Client: How does this antibody Fv sit on its target, a phosphopantetheine-binding protein from Bacillales?

Target: MNINVMDVLLEIIKKYYKQSSDIEINKNTKIKTLKFDSISFIRIIVEIEERLNIQFDDDFLLIEKYEILGDLEKYVLQKLNDSRT

Starting design: VH: EVQLQQSGPELVKPGASVKISCKASGYQSKYSHMHWVKQSHGKSLEWVGYTLSVPGLIGYNQKFKSKATLTLDNSSRTAYMELRSLTSEDSAVYYCVRIDITPSGPQADYWGQGTTLTVSS VL: DIKMTQSPSSMYASLGERVTITCKASQGIDNYVSWFQQKPGKSPKTLIYRASYLEDGVPSRFSGSGSGQDYSLTISSLEYEDMGIYYCLQSGTLPLTFGAGTKLELK

In silico complex, binder last:
């Protein structure tokens, strides 16, 4: 019923973030500092889609659409709300 | 079944340009990346770059950024690689390689048959 | 860039022998490894993807294993048609990087 979207995003992102120093990753983290390439970012999106049963719009597959992780959270919340209507 | 059909061999003079094609057939996910690979001297393999049809991303190996131009025609499901200012060092076999990303299934790699480029005066 | 260190560079093996080829990645790649075979003058043929999945039409004597940085390809009982060059490919991170190859020859 009450899914904590940020917790799901953090779990998925930490799975793919394995190569840098131990930084704190939270909703204010700038996504570019995580240095995901397109393959890794698409894998993250695919896992979000499967876990939350949503589909990203095509333009929102671009990492540039998101400045901070909170921006990704907002978009995912929007898609969750749209899928319930 | 996924199949990649590349354009035929090219014999060209130094300084010319060439455009190699790779046409995909069979199943395709919007998350599929099309990659280009150079194989020199029949053994060493180098990644040139990729295209992703949705959302239309293109990326390059820095080594090839001034040599190659990658494009994609989604309507014909054909990827293109243009190589310019050709020298003998560009003589190689070039492959397209498709990598499919799926959420719950295995990911397979699909190879084109290769396009031999010979740059000779 | 992730370096893929493949060994051995070449080997001789007898028919029916168990053959193992290894690749070590310079950092973790989360099983995003494929193995492919290339015969002289031919295009690559994928054998194993995602470290351990057998491509359709590939004989079951081929298997892949490993995790993290260490991966291997095994041929349980070598057949004449298995001669050629074997490569690993990592697709966990761009740029894609390849092992240097292992030439497998009949003893």
């Amino acid at each position: 019923m009450n899914i904590n979207v940020m917790d799901v995003l953090l779990e998925i992102i930490k799975k793919y973030y394995k190569q840098s120093s131990d930084i704190e990753i939270n909703k204010n983290t700038k996504i570019k500092t995580l240095k995901f390439d397109s393959i890794s970012f698409i894998r993250i999106i695919v896992e979000i889609e499967e876990r939350l049963n949503i589909q990203f719009d095509d333009d929102f597959l671009l990492i540039e659409k998101y400045e901070i992780l909170g921006d990704l959270e907002k978009y995912v919340l929007q898609k969750l709300n749209d899928s319930r209507t | 079944e996924v199949q990649l059909q590349q354009s035929g061999p090219e014999l060209v003079k130094p300084g010319a340009s060439v455009k190699i094609s790779c046409k995909a057939s069979g199943y395709q996910s919007k998350y599929s990346h099309m990659h280009w690979v150079k194989q020199s001297h029949g053994k060493s393999l180098e990644w040139v770059g990729y295209t992703l049809s949705v959302p239309g991303l293109i990326g390059y190996n820095q080594k090839f950024k001034s040599k190659a131009t990658l494009t994609l025609d989604n309507s014909s499901r054909t990827a293109y690689m243009e190589l310019r200012s050709l020298t003998s060092e560009d003589s190689a076999v070039y492959y397209c390689v498709r990598i499919d990303i799926t959420p719950s299934g295995p990911q397979a790699d699909y190879w084109g048959q290769g396009t031999t480029l010979t740059v000779s005066s | 860039d992730i370096k893929m260190t493949q060994s051995p560079s070449s080997m001789y093996a007898s028919l029916g022998e168990r053959v193992t080829i290894t690749c070590k990645a310079s950092q973790g790649i989360d099983n995003y490894v494929s193995w492919f075979q290339q015969k002289p003058g031919k295009s690559p043929k994928t054998l194993i993807y995602r470290a351990s999945y057998l491509e359709d039409g590939v004989p079951s004597r081929f298997s892949g294993s490993g995790s993290g940085q260490d991966y291997s390809l095994t041929i349980s009982s070598l057949e004449y048609e298995d001669m050629g060059i074997y490569y690993c490919l990592q697709s966990g991170t761009l740029p894609l990087t390849f092992g240097a190859g292992t030439k497998l020859e009949l003893k």

Consultant: The structures and binding changes are all computed from modelled interfaces, not measured. Numbering is sequential along each chain; binder residues carry HC (heavy) or LC (light), and unprefixed residues are the target's.

The heavy chain covers a hydrophobic patch. HC Y31, HC H33, HC L52, HC I101 and HC P103 lie along the helix bearing I39, I42 and V46, while CDR-H2 reaches loop residues L61 and L62. The light chain meets a more polar region around K18, D37 and R43.

Client: What does the first step, HC Y31D in CDR-H1, do?

Consultant: It is predicted to destabilize the complex, so the starting design remains the baseline. Tyrosine rests against I42, V46 and L61 and hydrogen-bonds to E49. Aspartate only grazes V46, and its charge probably suits neither the hydrophobic patch nor E49. Neighbouring HC K30 also loses its links to F56 and D58.

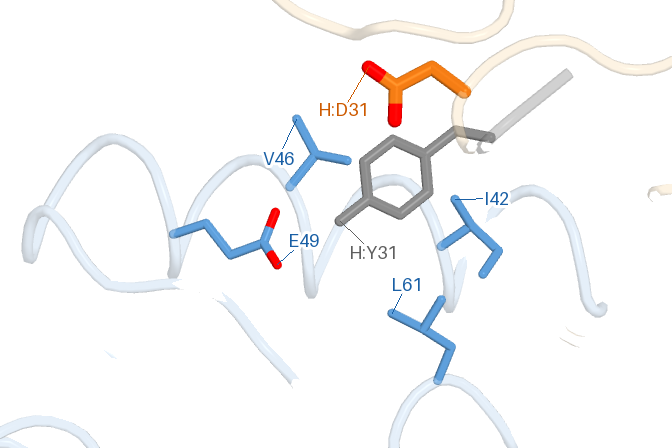
HC Y31D, with the old side chain gray, the new one orange, and target residues I42, V46, E49 and L61 blue. The close-ups each come from a single predicted structure, whose polar contacts are dashed; a bond that most other predictions lack is treated as absent in the text.

Client: And LC S91N with LC L94V, in CDR-L3?

Consultant: Predicted binding is reduced. Both positions keep their backbone hydrogen bonds, to R43 and D37 respectively, and valine still meets D37 and I39. Elsewhere contacts are both gained and lost, leaving no clear explanation.

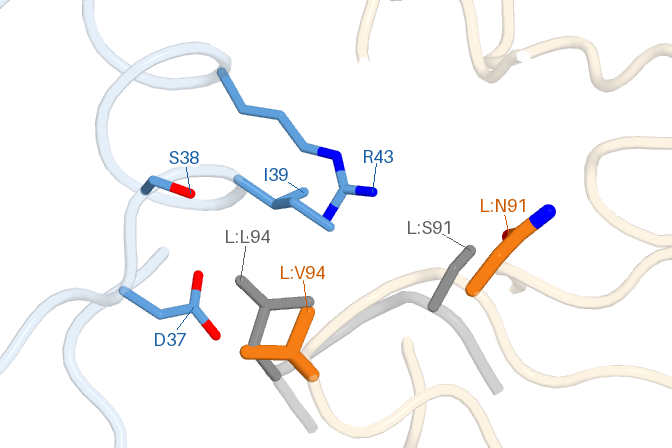
LC S91N and LC L94V beside D37, I39 and R43.

Client: What about HC Y50R with HC S104G?

Consultant: This pair is predicted to bind worse. Arginine keeps the hydrogen bond to S38 but lacks the ring's packing there, and glycine gives up a faint touch on E50. Other CDR-H2 packing recedes too. Either substitution could be responsible.

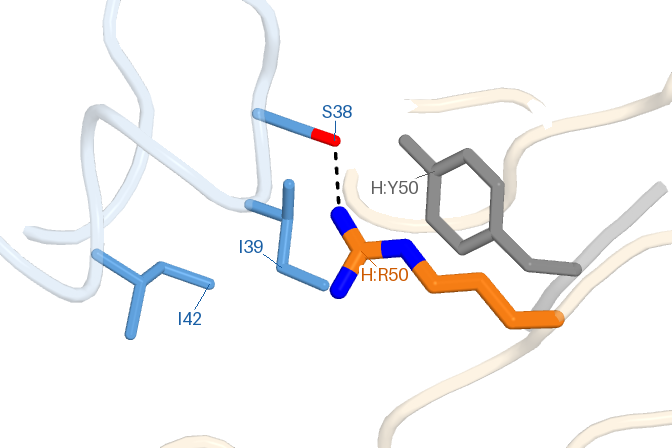
HC Y50R beside S38, I39 and I42.

Client: How do HC H33F and HC L57D fare?

Consultant: Predicted binding is improved, and both enter the baseline. Phenylalanine keeps histidine's contacts with I39 and I42 and adds S38; a nonpolar ring plausibly suits those isoleucines better. In CDR-H2, aspartate still lies against L62 and gains a hydrogen bond to S38. The credit cannot be divided between them.

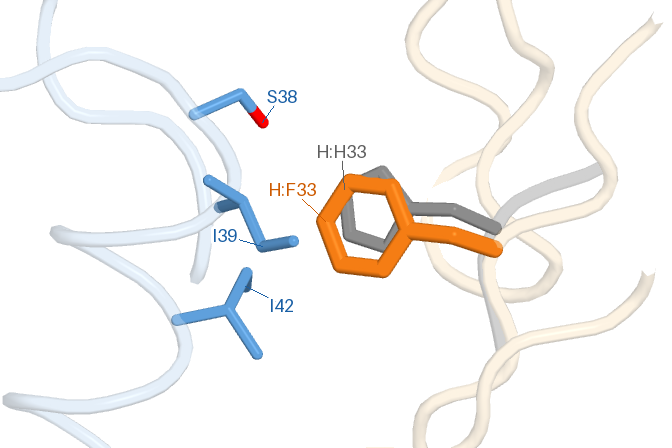
HC H33F beside S38, I39 and I42.

Client: Does HC L52M, in CDR-H2, change anything?

Consultant: Predicted binding is essentially unchanged, so leucine stays. Either side chain rests on I42, suggesting that methionine supplies similar hydrophobic cover with no advantage.

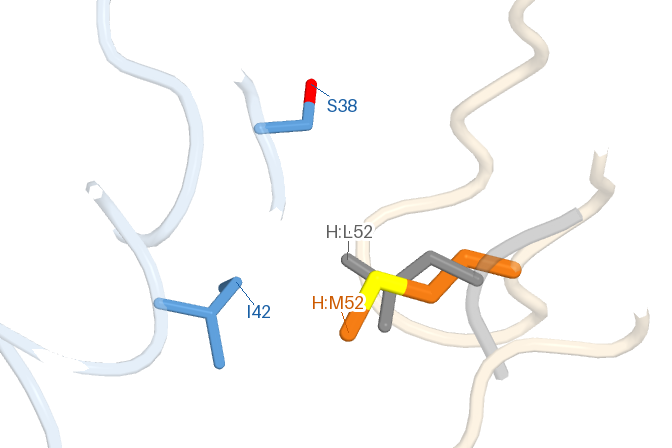
HC L52M beside S38 and I42.

Client: In CDR-H3, what about HC I101L with HC S104P?

Consultant: That is expected to be a weaker binder. Leucine, branched differently from isoleucine, retains I42 and R43 but misses V46. Proline removes serine's hydrogen bond to E50. Either loss might loosen this loop's fit along the helix.

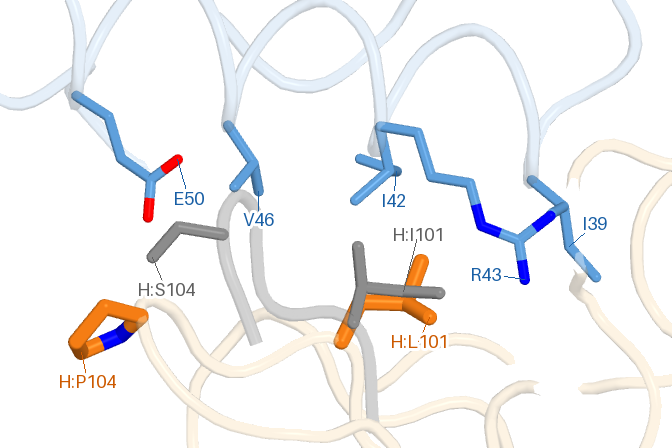
HC I101L and HC S104P beside I42, R43, V46 and E50.

Client: And HC Y31Q with LC G92N?

Consultant: Predicted binding is sharply reduced. Glutamine still hydrogen-bonds to E49 but loses tyrosine's packing against V46 and E49, while asparagine preserves the backbone bond to R43. The missing ring is a plausible cause, though the pairing prevents certainty.

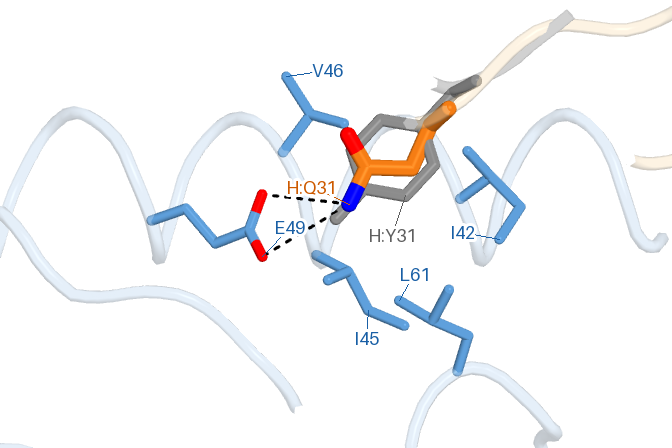
HC Y31Q beside I42, V46, E49 and L61.

Client: What happens with LC V33L and LC G92D?

Consultant: They are predicted to stabilize the complex and are carried forward. Aspartate keeps the backbone bond to R43 and adds a salt bridge to K18, although some CDR-H2 packing is lost. LC position 33 has no lasting target contact before or after. The new charge pair is the likelier explanation, but leucine could help indirectly.

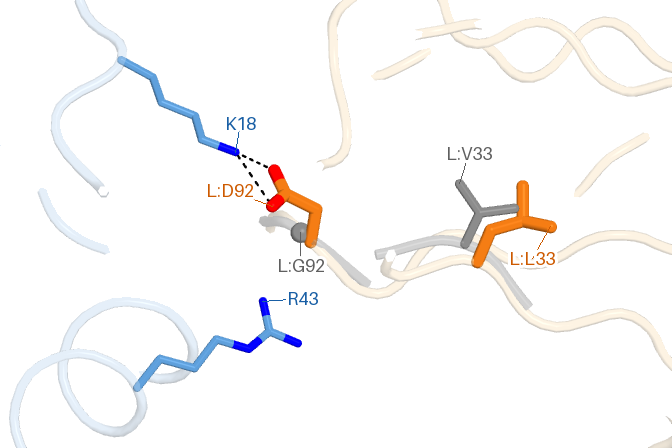
LC G92D and LC V33L, shown with K18 and R43.

Client: How about HC Y31F with LC D92H?

Consultant: The design is predicted to bind worse. Phenylalanine covers I42, V46 and L61 but has no hydroxyl to offer E49, and histidine gives up the K18 salt bridge. With that hydrophobic cover intact, the result suggests that at least one of these polar interactions matters.

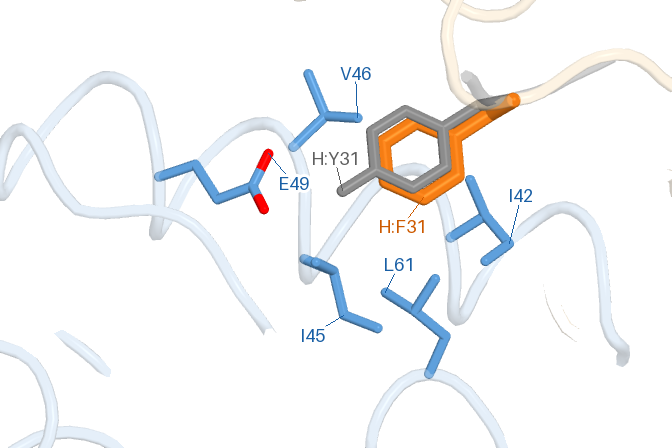
HC Y31F beside I42, V46, E49 and L61.

Client: And HC P103G with LC L96M?

Consultant: They are predicted to destabilize the complex. Glycine abandons proline's contact with V46 and may make CDR-H3 floppier. Methionine loses leucine's glancing contact with I39, and the backbone bond from LC D92 to R43 also disappears.

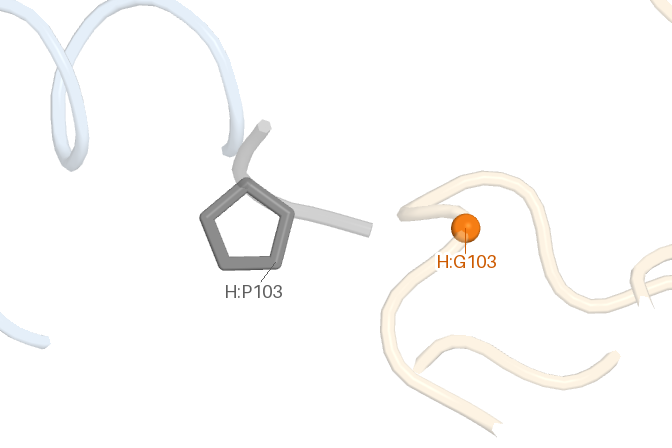
HC P103G, with the old binder overlaid on the new pose and no target residue near enough to draw.

Client: What do LC Y32L and LC L94P do?

Consultant: A much weaker binder is expected. Leucine still lies against R43, and proline against D37 and I39. But proline has no backbone NH to donate, and the hydrogen bond to D37 vanishes. Removing the aromatic ring beside R43 may add to the cost.

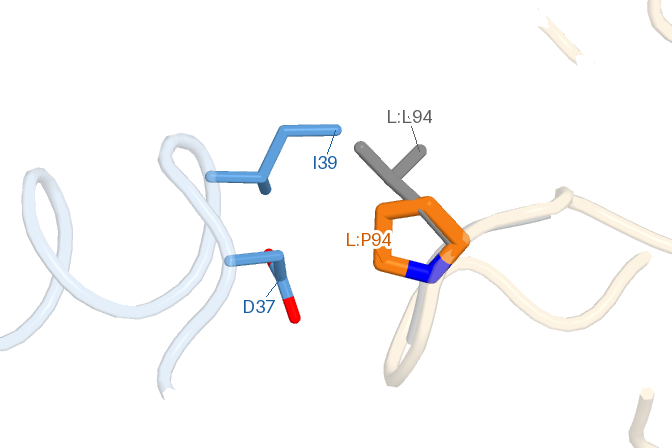
LC L94P beside D37 and I39.

Client: What about HC F33L with LC L96H?

Consultant: Predicted binding falls steeply. Leucine reaches only I39, where phenylalanine also covers S38 and I42, and HC Y50 lets go of S38. Histidine merely brushes I39, as its predecessor does, though a polar group there could carry its own penalty.

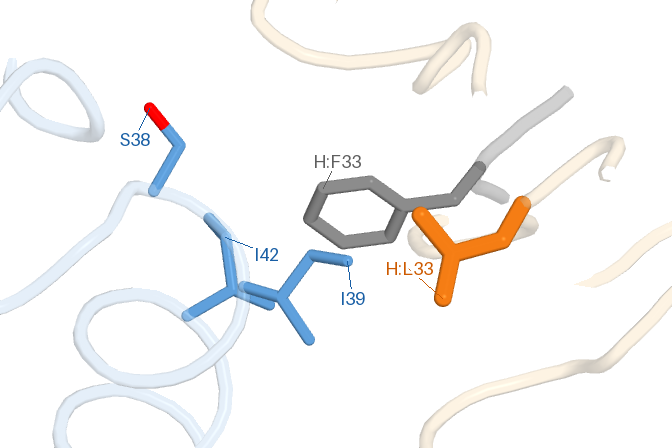
HC F33L beside S38, I39 and I42.

Client: And HC Y31L with LC Y32N?

Consultant: This design is predicted to bind far worse. Leucine retains I42 and L61 but loses V46 and E49, hydrogen bond included. Asparagine still touches R43. Both substitutions replace a broad ring with something smaller, so reduced coverage may matter at either site.

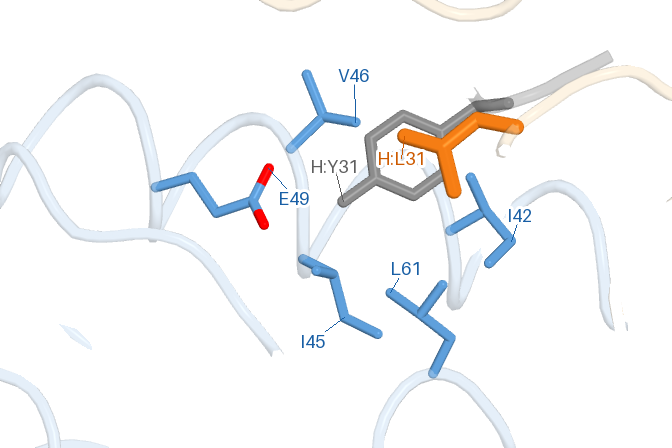
HC Y31L beside I42, V46, E49 and L61.

Client: What does HC Q107E do in CDR-H3?

Consultant: It is expected to give a stronger binder and joins the baseline. Glutamine only skims R43, whereas the similarly sized glutamate forms a salt bridge with it. This substitution stands alone and no other contacts change, so complementary charge is the natural inference.

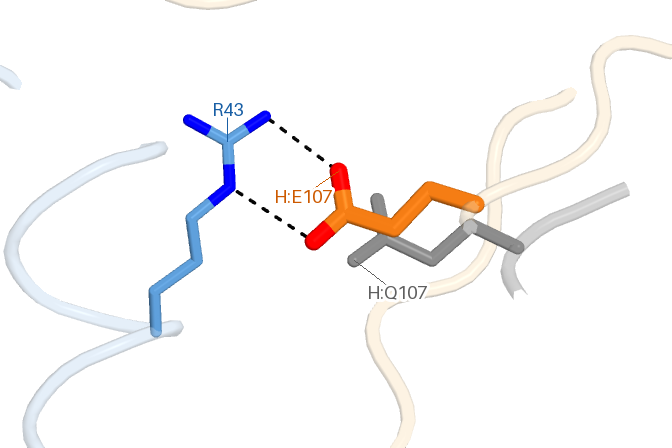
HC Q107E beside R43.

Client: How about HC I101E with LC L96I?

Consultant: They are predicted to destabilize the complex greatly. Glutamate bridges to R43, but isoleucine's packing against I42, R43 and V46 goes, as does the bridge from HC E107. It apparently trades one charge pair for another while sacrificing hydrophobic cover. LC position 96 makes no stable contact either way.

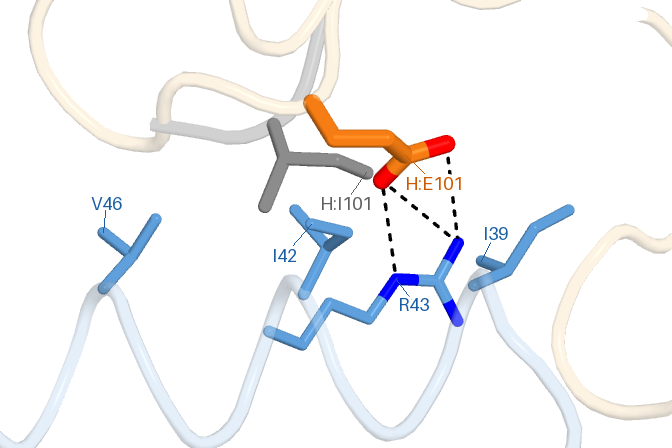
HC I101E beside I39, I42, R43 and V46.

Client: And HC D57V with LC Y32D?

Consultant: Predicted binding is greatly reduced. Valine keeps L62 but cannot hydrogen-bond to S38, and HC F33 slips off that serine too. Aspartate swaps tyrosine's packing on R43 for a salt bridge, which may add little when that arginine already has an acidic partner.

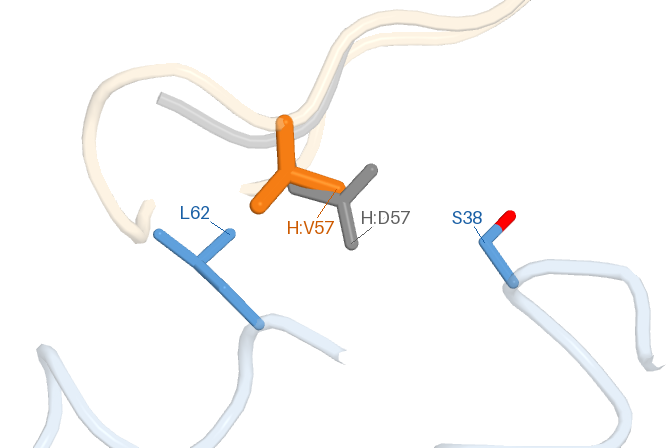
HC D57V beside S38 and L62.

Client: What about LC L96S alone?

Consultant: It is predicted to bind worse. Neither residue consistently touches the target, so direct contacts don't explain it. HC I101 does lose V46, hinting that the leucine supports the neighbouring loops.

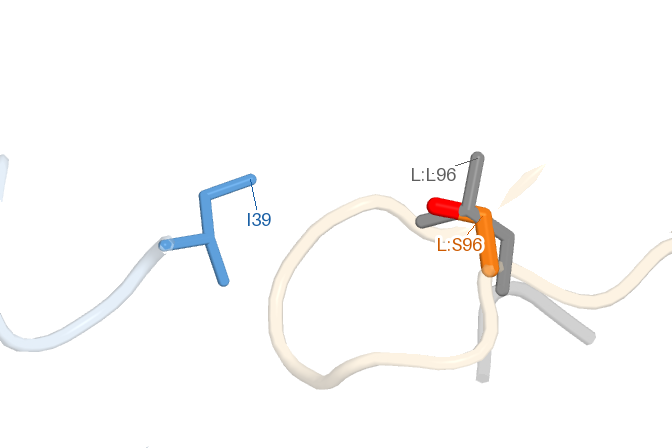
LC L96S, shown with I39.

Client: And HC G56N with HC A108K?

Consultant: Predicted binding is about the same, and the baseline stands. These positions, in CDR-H2 and CDR-H3, do not engage the target before or after, which probably explains their tolerance.

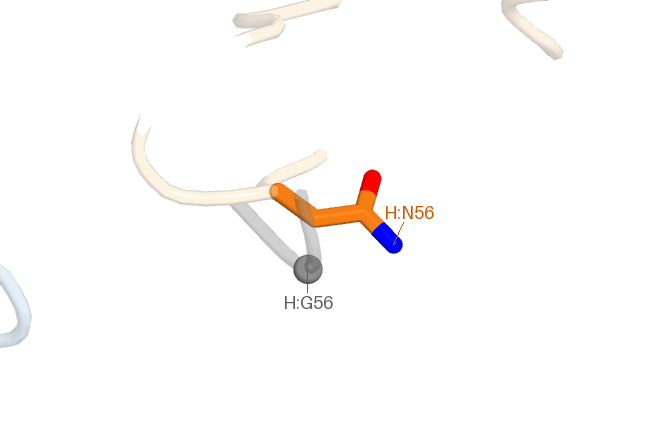
HC G56N, with no target residue near enough to draw.

Client: Which design comes out best overall?

Consultant: The one combining HC H33F, HC L57D, HC Q107E, LC V33L and LC G92D. It is predicted to bind far better than the start, and its interface is modelled with confidence.

Final design: VH: EVQLQQSGPELVKPGASVKISCKASGYQSKYSFMHWVKQSHGKSLEWVGYTLSVPGDIGYNQKFKSKATLTLDNSSRTAYMELRSLTSEDSAVYYCVRIDITPSGPEADYWGQGTTLTVSS VL: DIKMTQSPSSMYASLGERVTITCKASQGIDNYLSWFQQKPGKSPKTLIYRASYLEDGVPSRFSGSGSGQDYSLTISSLEYEDMGIYYCLQSDTLPLTFGAGTKLELK

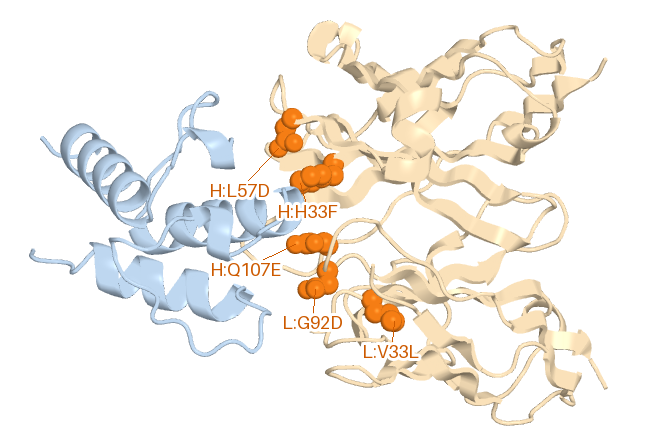
The final complex, with the target pale blue, the binder pale orange and side chains that differ from the start as orange spheres.

Client: So what does this target want from a binder?

Consultant: The predictions favor broad hydrophobic cover over I39, I42 and V46: phenylalanine at HC 33, isoleucine at HC 101, proline at HC 103 and tyrosine at HC 31, whose hydroxyl also reaches E49. Around that core they favor acidic side chains with distinct partners, namely HC E107 with R43, LC D92 with K18 and HC D57 with S38. Only the first of those gains is isolated, and preferences drawn from paired substitutions are less certain.

They also favor keeping HC Y50 at S38, the LC Y32 ring against R43, a backbone NH at LC 94 for D37, and leucine at LC 96 despite its lack of direct contact. They argue against shrinking the aromatic side chains, or buying a salt bridge at the price of existing packing.